The target is an excisionase-family DNA-binding protein from Actinomycetes.

Target sequence: MADTSPRPLGDVLTVEQAADRMNMSVRYVRRLIATRRIAFHRIGRSVRLTTVDVDAHITAGRVEPLTASDVWSGMRSVI

Starting binder: SRRELRRLQRKERLMLRYLRQARAILRREQRYLRDIERDMRRNGAGGDMREIARDQREDIEFTKAVIRANKMIIRRFRREIREAKRELQ

In silico complex, binder last:
Amino acid sequence: MADTSPRPLGDVLTVEQAADRMNMSVRYVRRLIATRRIAFHRIGRSVRLTTVDVDAHITAGRVEPLTASDVWSGMRSVI
Amino acid sequence: SRRELRRLQRKERLMLRYLRQARAILRREQRYLRDIERDMRRNGAGGDMREIARDQREDIEFTKAVIRANKMIIRRFRREIREAKRELQ
């Protein structure tokens, strides 16, 4: 069952609202946008997301790629 | 001792694997930033897009620092390996 019913326009979210909806940081959402792993829209000077796209990302359950922080943690365990 | 030499060599190999991973991560992050910068040139740089680019630049700088630290650690292990080999001769 979809968490929201589809609408022609969808509900529009700021980056902060999307982060809150995902229970994730703003930086996490910015990374999704930067890596094109979530659809986003430009409205004027601002970036917006839709609840449909945010909810689709949540249900997809993607595993994130290896990060530099992961590598750093691994390096520290070897020292 | 021979055990210590093998331990150091194993650590060096693990560090070399981490170096390859960090370099791959850096290349990926640099591609993403180039795409963001191209998008901003084509479509304008609103505040949100500038923040996204800033985050990406910070991630890149962190990855570069990880690579620098990794190289320092590899140099240390290589020195210790040389010393351990001399002690066994």
């Amino acid at each position: 069952m979809a968490d929201t019913s589809p609408r022609p326009l969808g509900d529009v979210l700021t980056v902060e609202q999307a982060a809150d909806r995902m229970n994730m940081s703003v930086r996490y959402v910015r990374r999704l946008i930067a890596t094109r792993r979530i659809a986003f829209h430009r409205i004027g000077r601002s970036v917006r997301l839709t609840t449909v796209d945010v909810d689709a990302h949540i249900t997809a359950g993607r595993v994130e790629p290896l990060t530099a922080s992961d590598v750093w943690s691994g390096m520290r365990s070897v020292i | 001792s021979r055990r210590e030499l093998r331990r150091l060599q194993r650590k060096e190999r693990l560090m070399l694997r981490y170096l390859r991973q960090a370099r791959a991560i850096l290349r990926r992050e640099q591609r993403y930033l180039r795409d963001i910068e191209r998008d901003m040139r084509r479509n304008g740089a609103g505040g949100d897009m500038r923040e996204i680019a800033r985050d990406q630049r910070e991630d890149i700088e962190f990855t570069k620092a990880v690579i620098r630290a990794n190289k320092m650690i590899i140099r240390r292990f290589r020195r210790e390996i040389r010393e351990a080999k001399r002690e066994l001769q």

Every structure here, and every verdict on whether a substitution strengthens, weakens or maintains binding, is computed rather than measured.

## Design 1

Q: What does V66I do in the binder's second helix?

A: It matches the starting design in silico. Val66 rests on the target's Met75, and the larger isoleucine also reaches Ala68 and Trp72. The binder's Phe62 meanwhile loses Trp72, so contact may simply be redistributed. The starting design remains the template, the best so far on which substitutions are made.

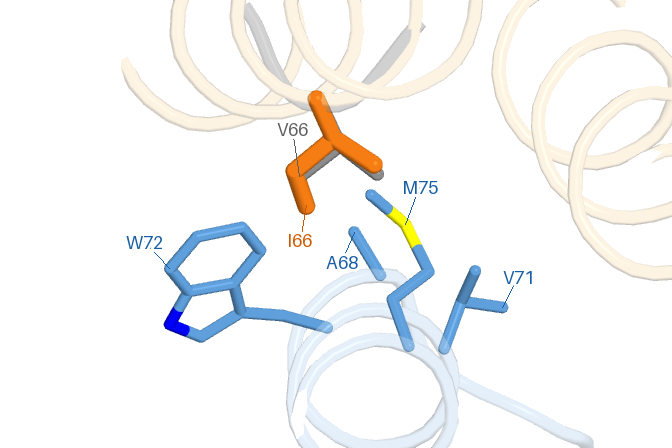
V66I beside target Ala68, Val71, Trp72 and Met75, with the old side chain gray, the new one orange and target residues blue. Only one of the repeated predictions is pictured each time, with dashes for its possible hydrogen bonds; the discussion ignores those that don't recur across predictions.

## Design 2

Q: How does D39E, in the first helix, compare?

A: Predicted binding is essentially unchanged. Aspartate and glutamate both form a salt bridge with the target's Arg42, suggesting that this pairing tolerates an extra methylene. The template keeps Asp39.

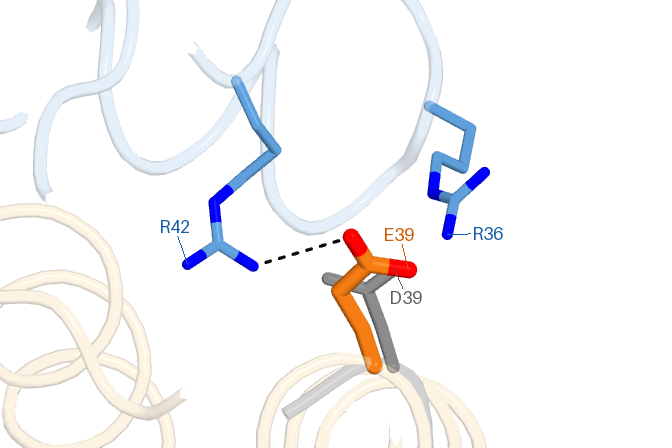
D39E with target Arg36 and Arg42.

## Design 3

Q: What follows from N43E, at the end of the first helix?

A: The design is level with the template in silico. Asn43 lies against the target's Arg42 and hydrogen-bonds to it through the binder's backbone. Glu43 forms a salt bridge instead, while the binder's Asp39 switches from Arg42 to the target's Arg36. The new acid seems to take over an existing role, and is not kept.

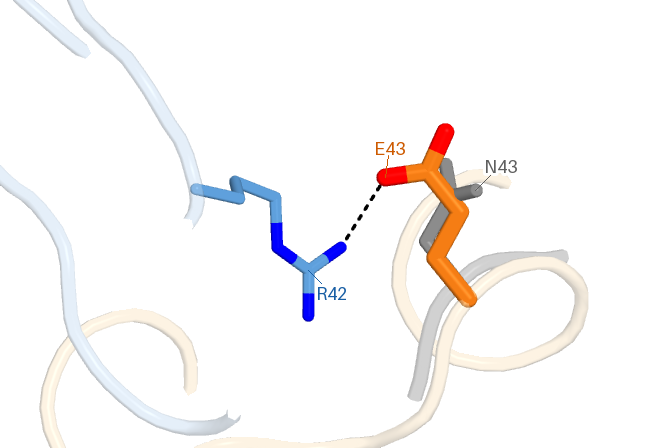
N43E with target Arg42.

## Design 4

Q: How does M15I/I52N, with a substitution in each helix, fare?

A: It underperforms by a wide margin in silico. In the template, Met15 touches the target's Met75 and Val78, while Ile52 sits against Arg30, Ile33 and Ala34. The variant cannot be placed reliably on the target, so its contacts are unknown. Polar asparagine plausibly suits that largely nonpolar patch poorly, but M15I could also be responsible. Both are discarded.

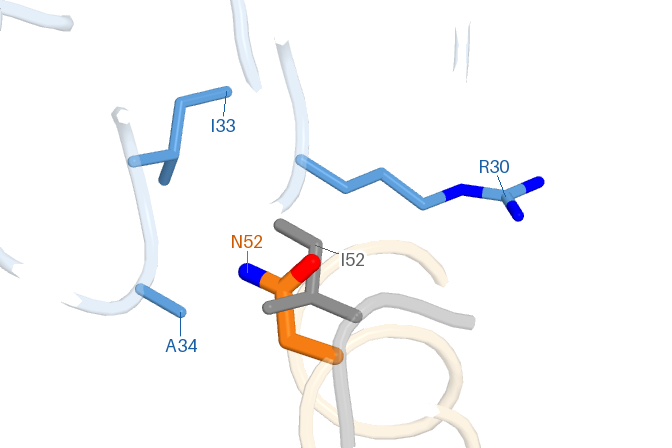
I52N with target Arg30, Ile33 and Ala34.

## Design 5

Q: What is the effect of N70S in the second helix?

A: It makes no appreciable difference in silico. Serine touches the target's Met75 just as asparagine does, so either small polar side chain appears adequate. Asn70 stays.

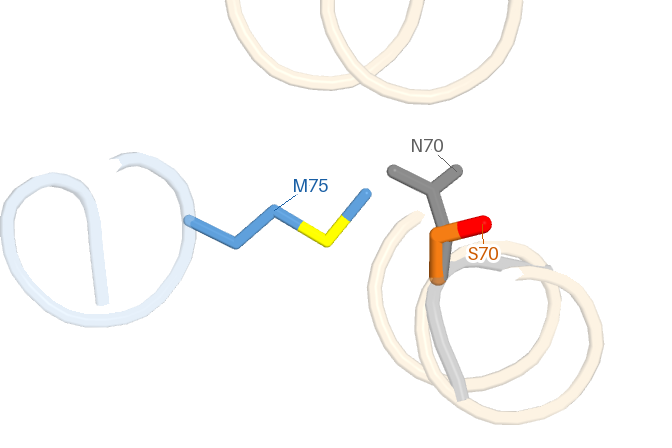
N70S with target Met75.

## Design 6

Q: What happens with N70W/I73V, on neighboring turns of that helix?

A: The pair severely underperforms the template in silico. Trp70 keeps the target's Met75 and adds Trp72, but Val73 only grazes Ile79, which Ile73 packs against. The binder's Val66 moves from Met75 to Trp72, and its Phe62 and Gln21 lose Trp72 and Leu66, respectively. Added bulk may disturb the packing, the shorter valine may leave a gap, or both. Neither is kept.

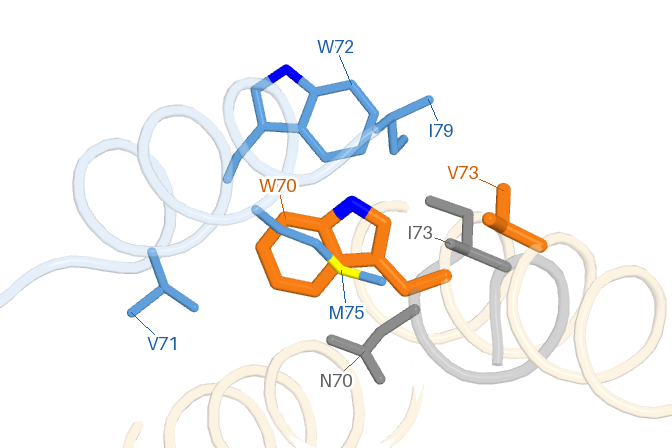
N70W/I73V with target Val71, Trp72, Met75 and Ile79.

## Design 7

Q: How does F62Y, midway along the second helix, perform?

A: In silico, it is on a par with the template. Phe62 contacts the target's Ala68, Ser69 and Trp72, and tyrosine retains Ala68 and Ser69. The added hydroxyl seems tolerated, and the Trp72 contact dispensable. Phe62 remains.

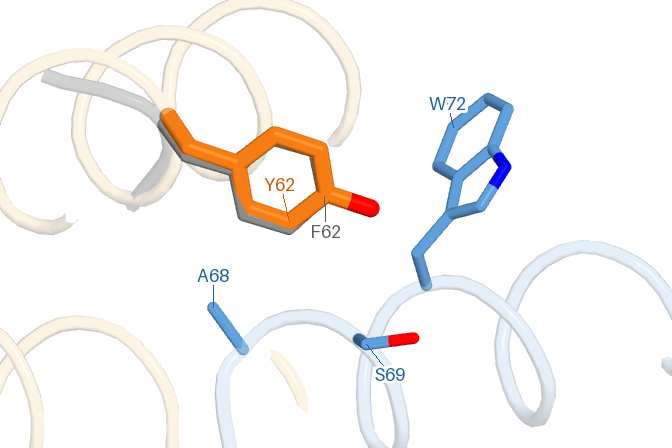
F62Y with target Ala68, Ser69 and Trp72.

## Design 8

Q: What does Y18K/I52L do?

A: It underperforms heavily in silico. In the first helix, Tyr18 lies across the target's Val71, Gly74 and Met75, whereas Lys18 finds no lasting partner. Leu52 keeps Arg30 and Ile33 but misses Ala34. The binder also shifts, pulling its Lys11 and Leu14 off Val78 and its Met15 off Met75. A charged, flexible chain is probably a poor replacement for a ring on this nonpolar surface, though I52L may contribute. The template stands.

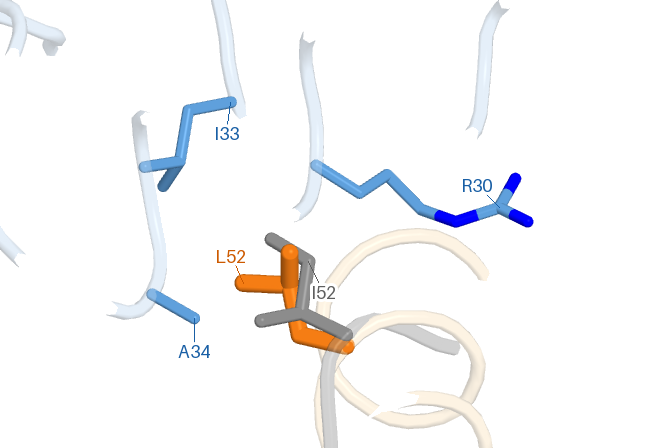
I52L with target Arg30, Ile33 and Ala34.

## Design 9

Q: How does E51R/I52G, early in the second helix, compare?

A: This design underperforms in silico. Arg51 touches the target's Arg30, as Glu51 does, but brings like charges together. Gly52 has no side chain to cover Ile33 and Ala34, and scarcely reaches Arg30. The backbone hydrogen bonds from the binder's Asn43 and Gly44 to the target's Arg42 also disappear. Repulsion, lost packing and glycine's weak helix preference are all plausible causes. Both substitutions are dropped.

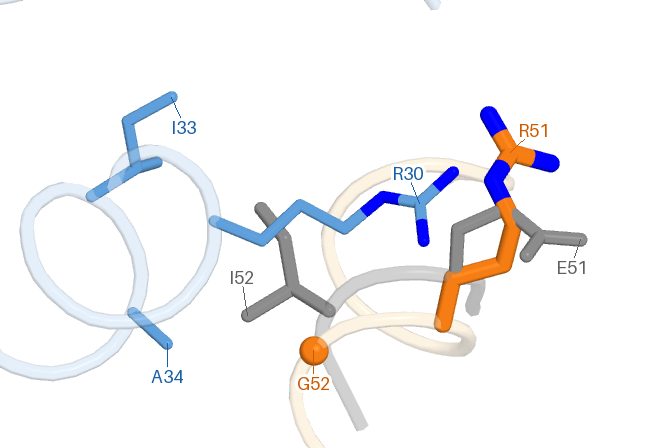
E51R/I52G with target Arg30, Ile33 and Ala34.

## Design 10

Q: And D48N/I52L, in the same stretch?

A: The template comes out ahead in silico. Asn48 still touches the target's Val47 but lacks the hydrogen bond that Asp48 makes to its backbone. Leu52 again misses Ala34, hinting that isoleucine's branching fits this patch better, although I52L is never tested alone. The pair is not carried forward.

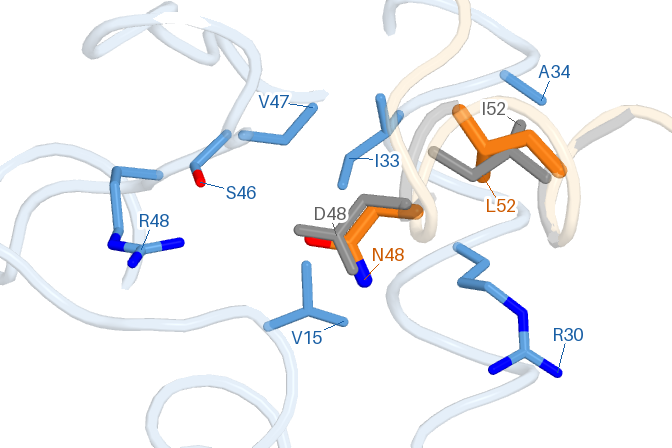
D48N/I52L with target Val15, Arg30, Ile33, Ala34, Ser46, Val47 and Arg48.

## Design 11

Q: What is the result of R28A in the first helix?

A: It outperforms the template in silico. Arg28 hydrogen-bonds to the backbone of the target's Leu66, while Ala28 has no persistent contact with the target. The contacts do not explain the gain, but they suggest that this hydrogen bond is not essential. This design becomes the template.

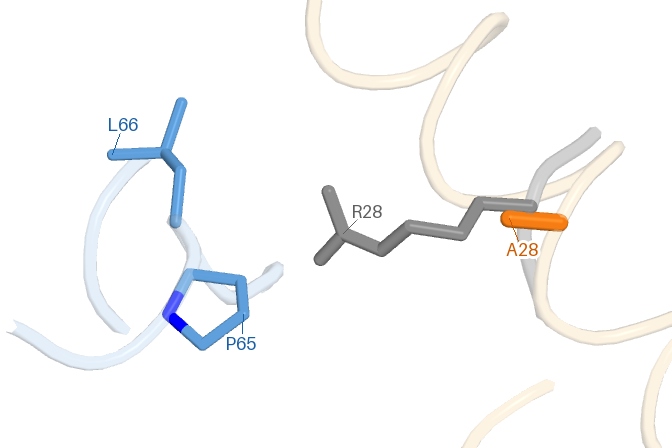
R28A with target Pro65 and Leu66.

## Design 12

Q: How does D48A/D59E, both in the second helix, fare on the Ala28 template?

A: Together they outperform it in silico. In this template, Asp48 has a salt bridge with the target's Arg48 as well as its hydrogen bond to Val47, and alanine keeps only the packing on Val47. Asp59 pairs with the target's Arg27 and Arg31, which Glu59 merely brushes.

Elsewhere, the binder's Asp35 gains a salt bridge with the target's Arg36, its Gly46 a backbone-to-backbone hydrogen bond with Arg45, and its Met49 packing on Phe40. These may outweigh the losses, which include the salt bridge from the binder's Glu51 to Arg30. Neither substitution can be credited alone, and both enter the template.

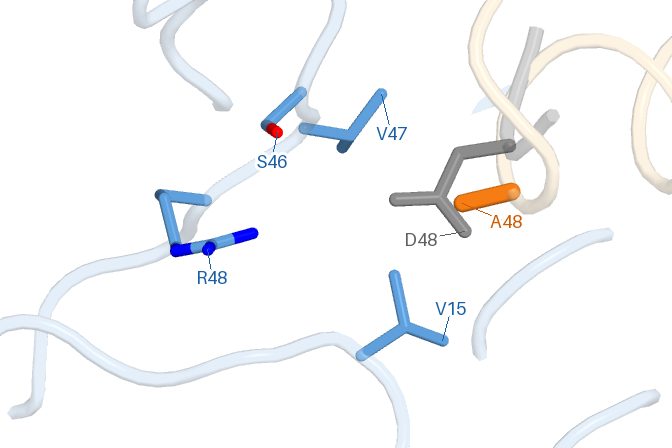
D48A with target Val15, Ser46, Val47 and Arg48.

## Design 13

Q: What comes of A28R/Y32E, one turn apart in the first helix?

A: The pair outperforms the template in silico. The restored Arg28 packs against the target's Pro65 and regains its hydrogen bond to Leu66. Tyr32 touches the target's Thr35 and Arg36 and hydrogen-bonds to the Thr35 backbone, whereas Glu32 only rests on Thr35. The binder's Tyr18 gains a hydrogen bond to the backbone of Gly74.

Since removing Arg28 helped earlier, either Glu32 supplies the gain or arginine's value depends on its surroundings. An acid one turn away could steady it, and would also suit the arginine-rich target. Both substitutions are carried forward.

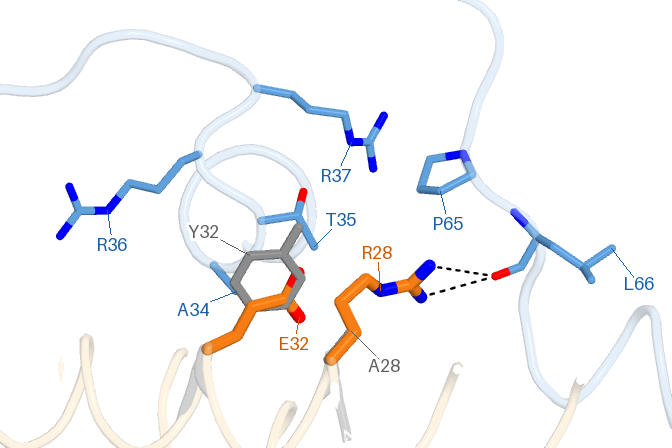
A28R/Y32E with target Ala34, Thr35, Arg36, Arg37, Pro65 and Leu66.

## Design 14

Q: How does G46N/E59W perform?

A: It underperforms sharply in silico. In the loop between the binder's helices, Gly46 bonds backbone to backbone with the target's Arg45; Asn46 packs on Arg45 and still hydrogen-bonds to its backbone. Glu59, which in this template has a salt bridge with the target's Arg27, gives way to a tryptophan lying against Arg31. The binder's Tyr18 also loses its hydrogen bond to Gly74. Removing an acid from this basic patch may be costly, as may losing glycine's flexibility. Neither substitution stays.

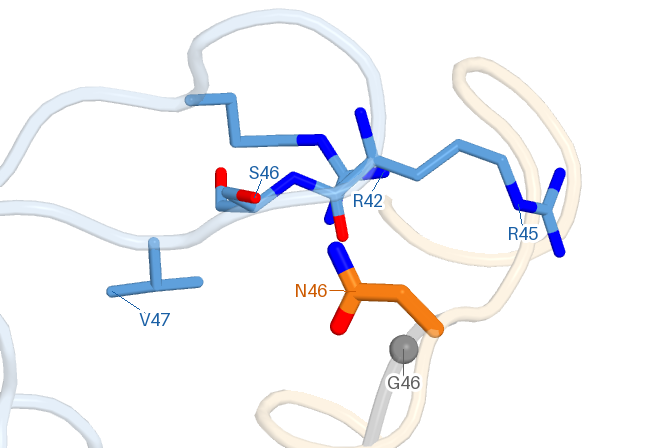
G46N with target Arg42, Arg45, Ser46 and Val47.

## Design 15

Q: What does L14F/I25V do in the first helix?

A: In silico, it underperforms the template. Phe14 meets the target's Val78 as leucine does, and Val25 meets Leu66 and Thr67 as isoleucine does. The unchanged partners leave the loss unexplained, though a bulkier ring or a shorter branch could fit less snugly. Leu14 and Ile25 are retained.

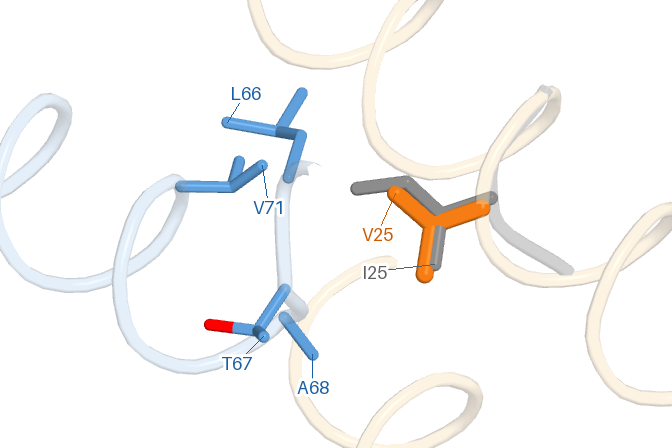
I25V with target Leu66, Thr67, Ala68 and Val71.

## Design 16

Q: What is the effect of R28Y?

A: Tyrosine underperforms arginine in silico. Arg28 packs on the target's Pro65 and hydrogen-bonds to the Leu66 backbone, while Tyr28 holds no stable contact. Those losses alone are an incomplete explanation, because alanine also lacked contacts and did well on an earlier template. Arginine may be more useful alongside Glu32, or the ring may carry its own cost. Arg28 stays.

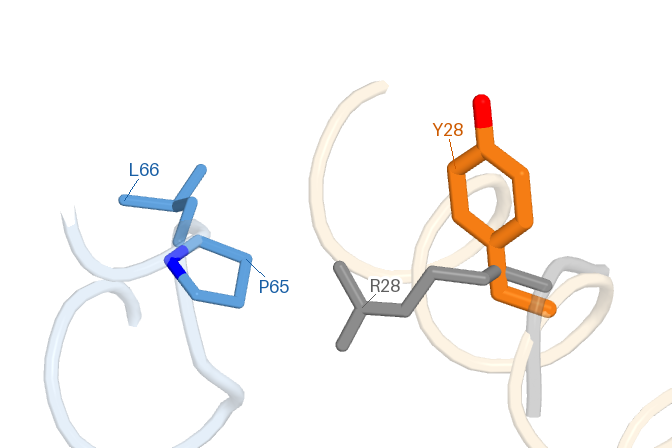
R28Y with target Pro65 and Leu66.

## The resulting binder

Design 13 is the best overall, and far outperforms the starting design in silico, with a confidently predicted interface. It differs from the start by Y32E/D48A/D59E, position 28 having returned to arginine.

Final sequence: SRRELRRLQRKERLMLRYLRQARAILRREQRELRDIERDMRRNGAGGAMREIARDQREEIEFTKAVIRANKMIIRRFRREIREAKRELQ

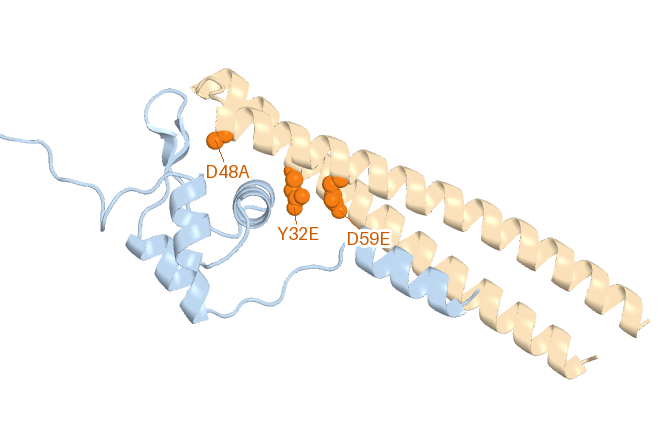
The whole final complex, with the target pale blue, the binder pale orange and side chains that differ from the start as orange spheres.

## What the predictions favor

The predictions favor nonpolar coverage of two target surfaces. The binder's Leu14, Met15 and aromatic Tyr18 cover the patch formed by Val71, Gly74, Met75 and Val78, with its Ile25 on nearby Leu66 and its Ile73 on Ile79. The binder's Ile52 covers Arg30, Ile33 and Ala34. Every design replacing Ile52 underperforms, though each carries a second substitution.

The target's arginines call for acids: aspartate or glutamate at binder position 39 for Arg42, and Asp55, Glu58 and Glu59 around Arg27, with Asp55 also reaching Arg30. The binder's loop glycines, Gly44 and Gly46, supply backbone hydrogen bonds to Arg42 and Arg45. Ala48 with Glu59, and Arg28 with Glu32, are favored as pairs. There is latitude for phenylalanine or tyrosine at binder position 62, valine or isoleucine at 66, asparagine or serine at 70, and asparagine or glutamate at 43.

In the binder, tyrosine at 28 is best avoided. On the less certain evidence of paired substitutions, so are lysine at 18, arginine at 51, tryptophan at 59 or 70, phenylalanine at 14, asparagine at 46, and shortening the isoleucines at 25 and 73.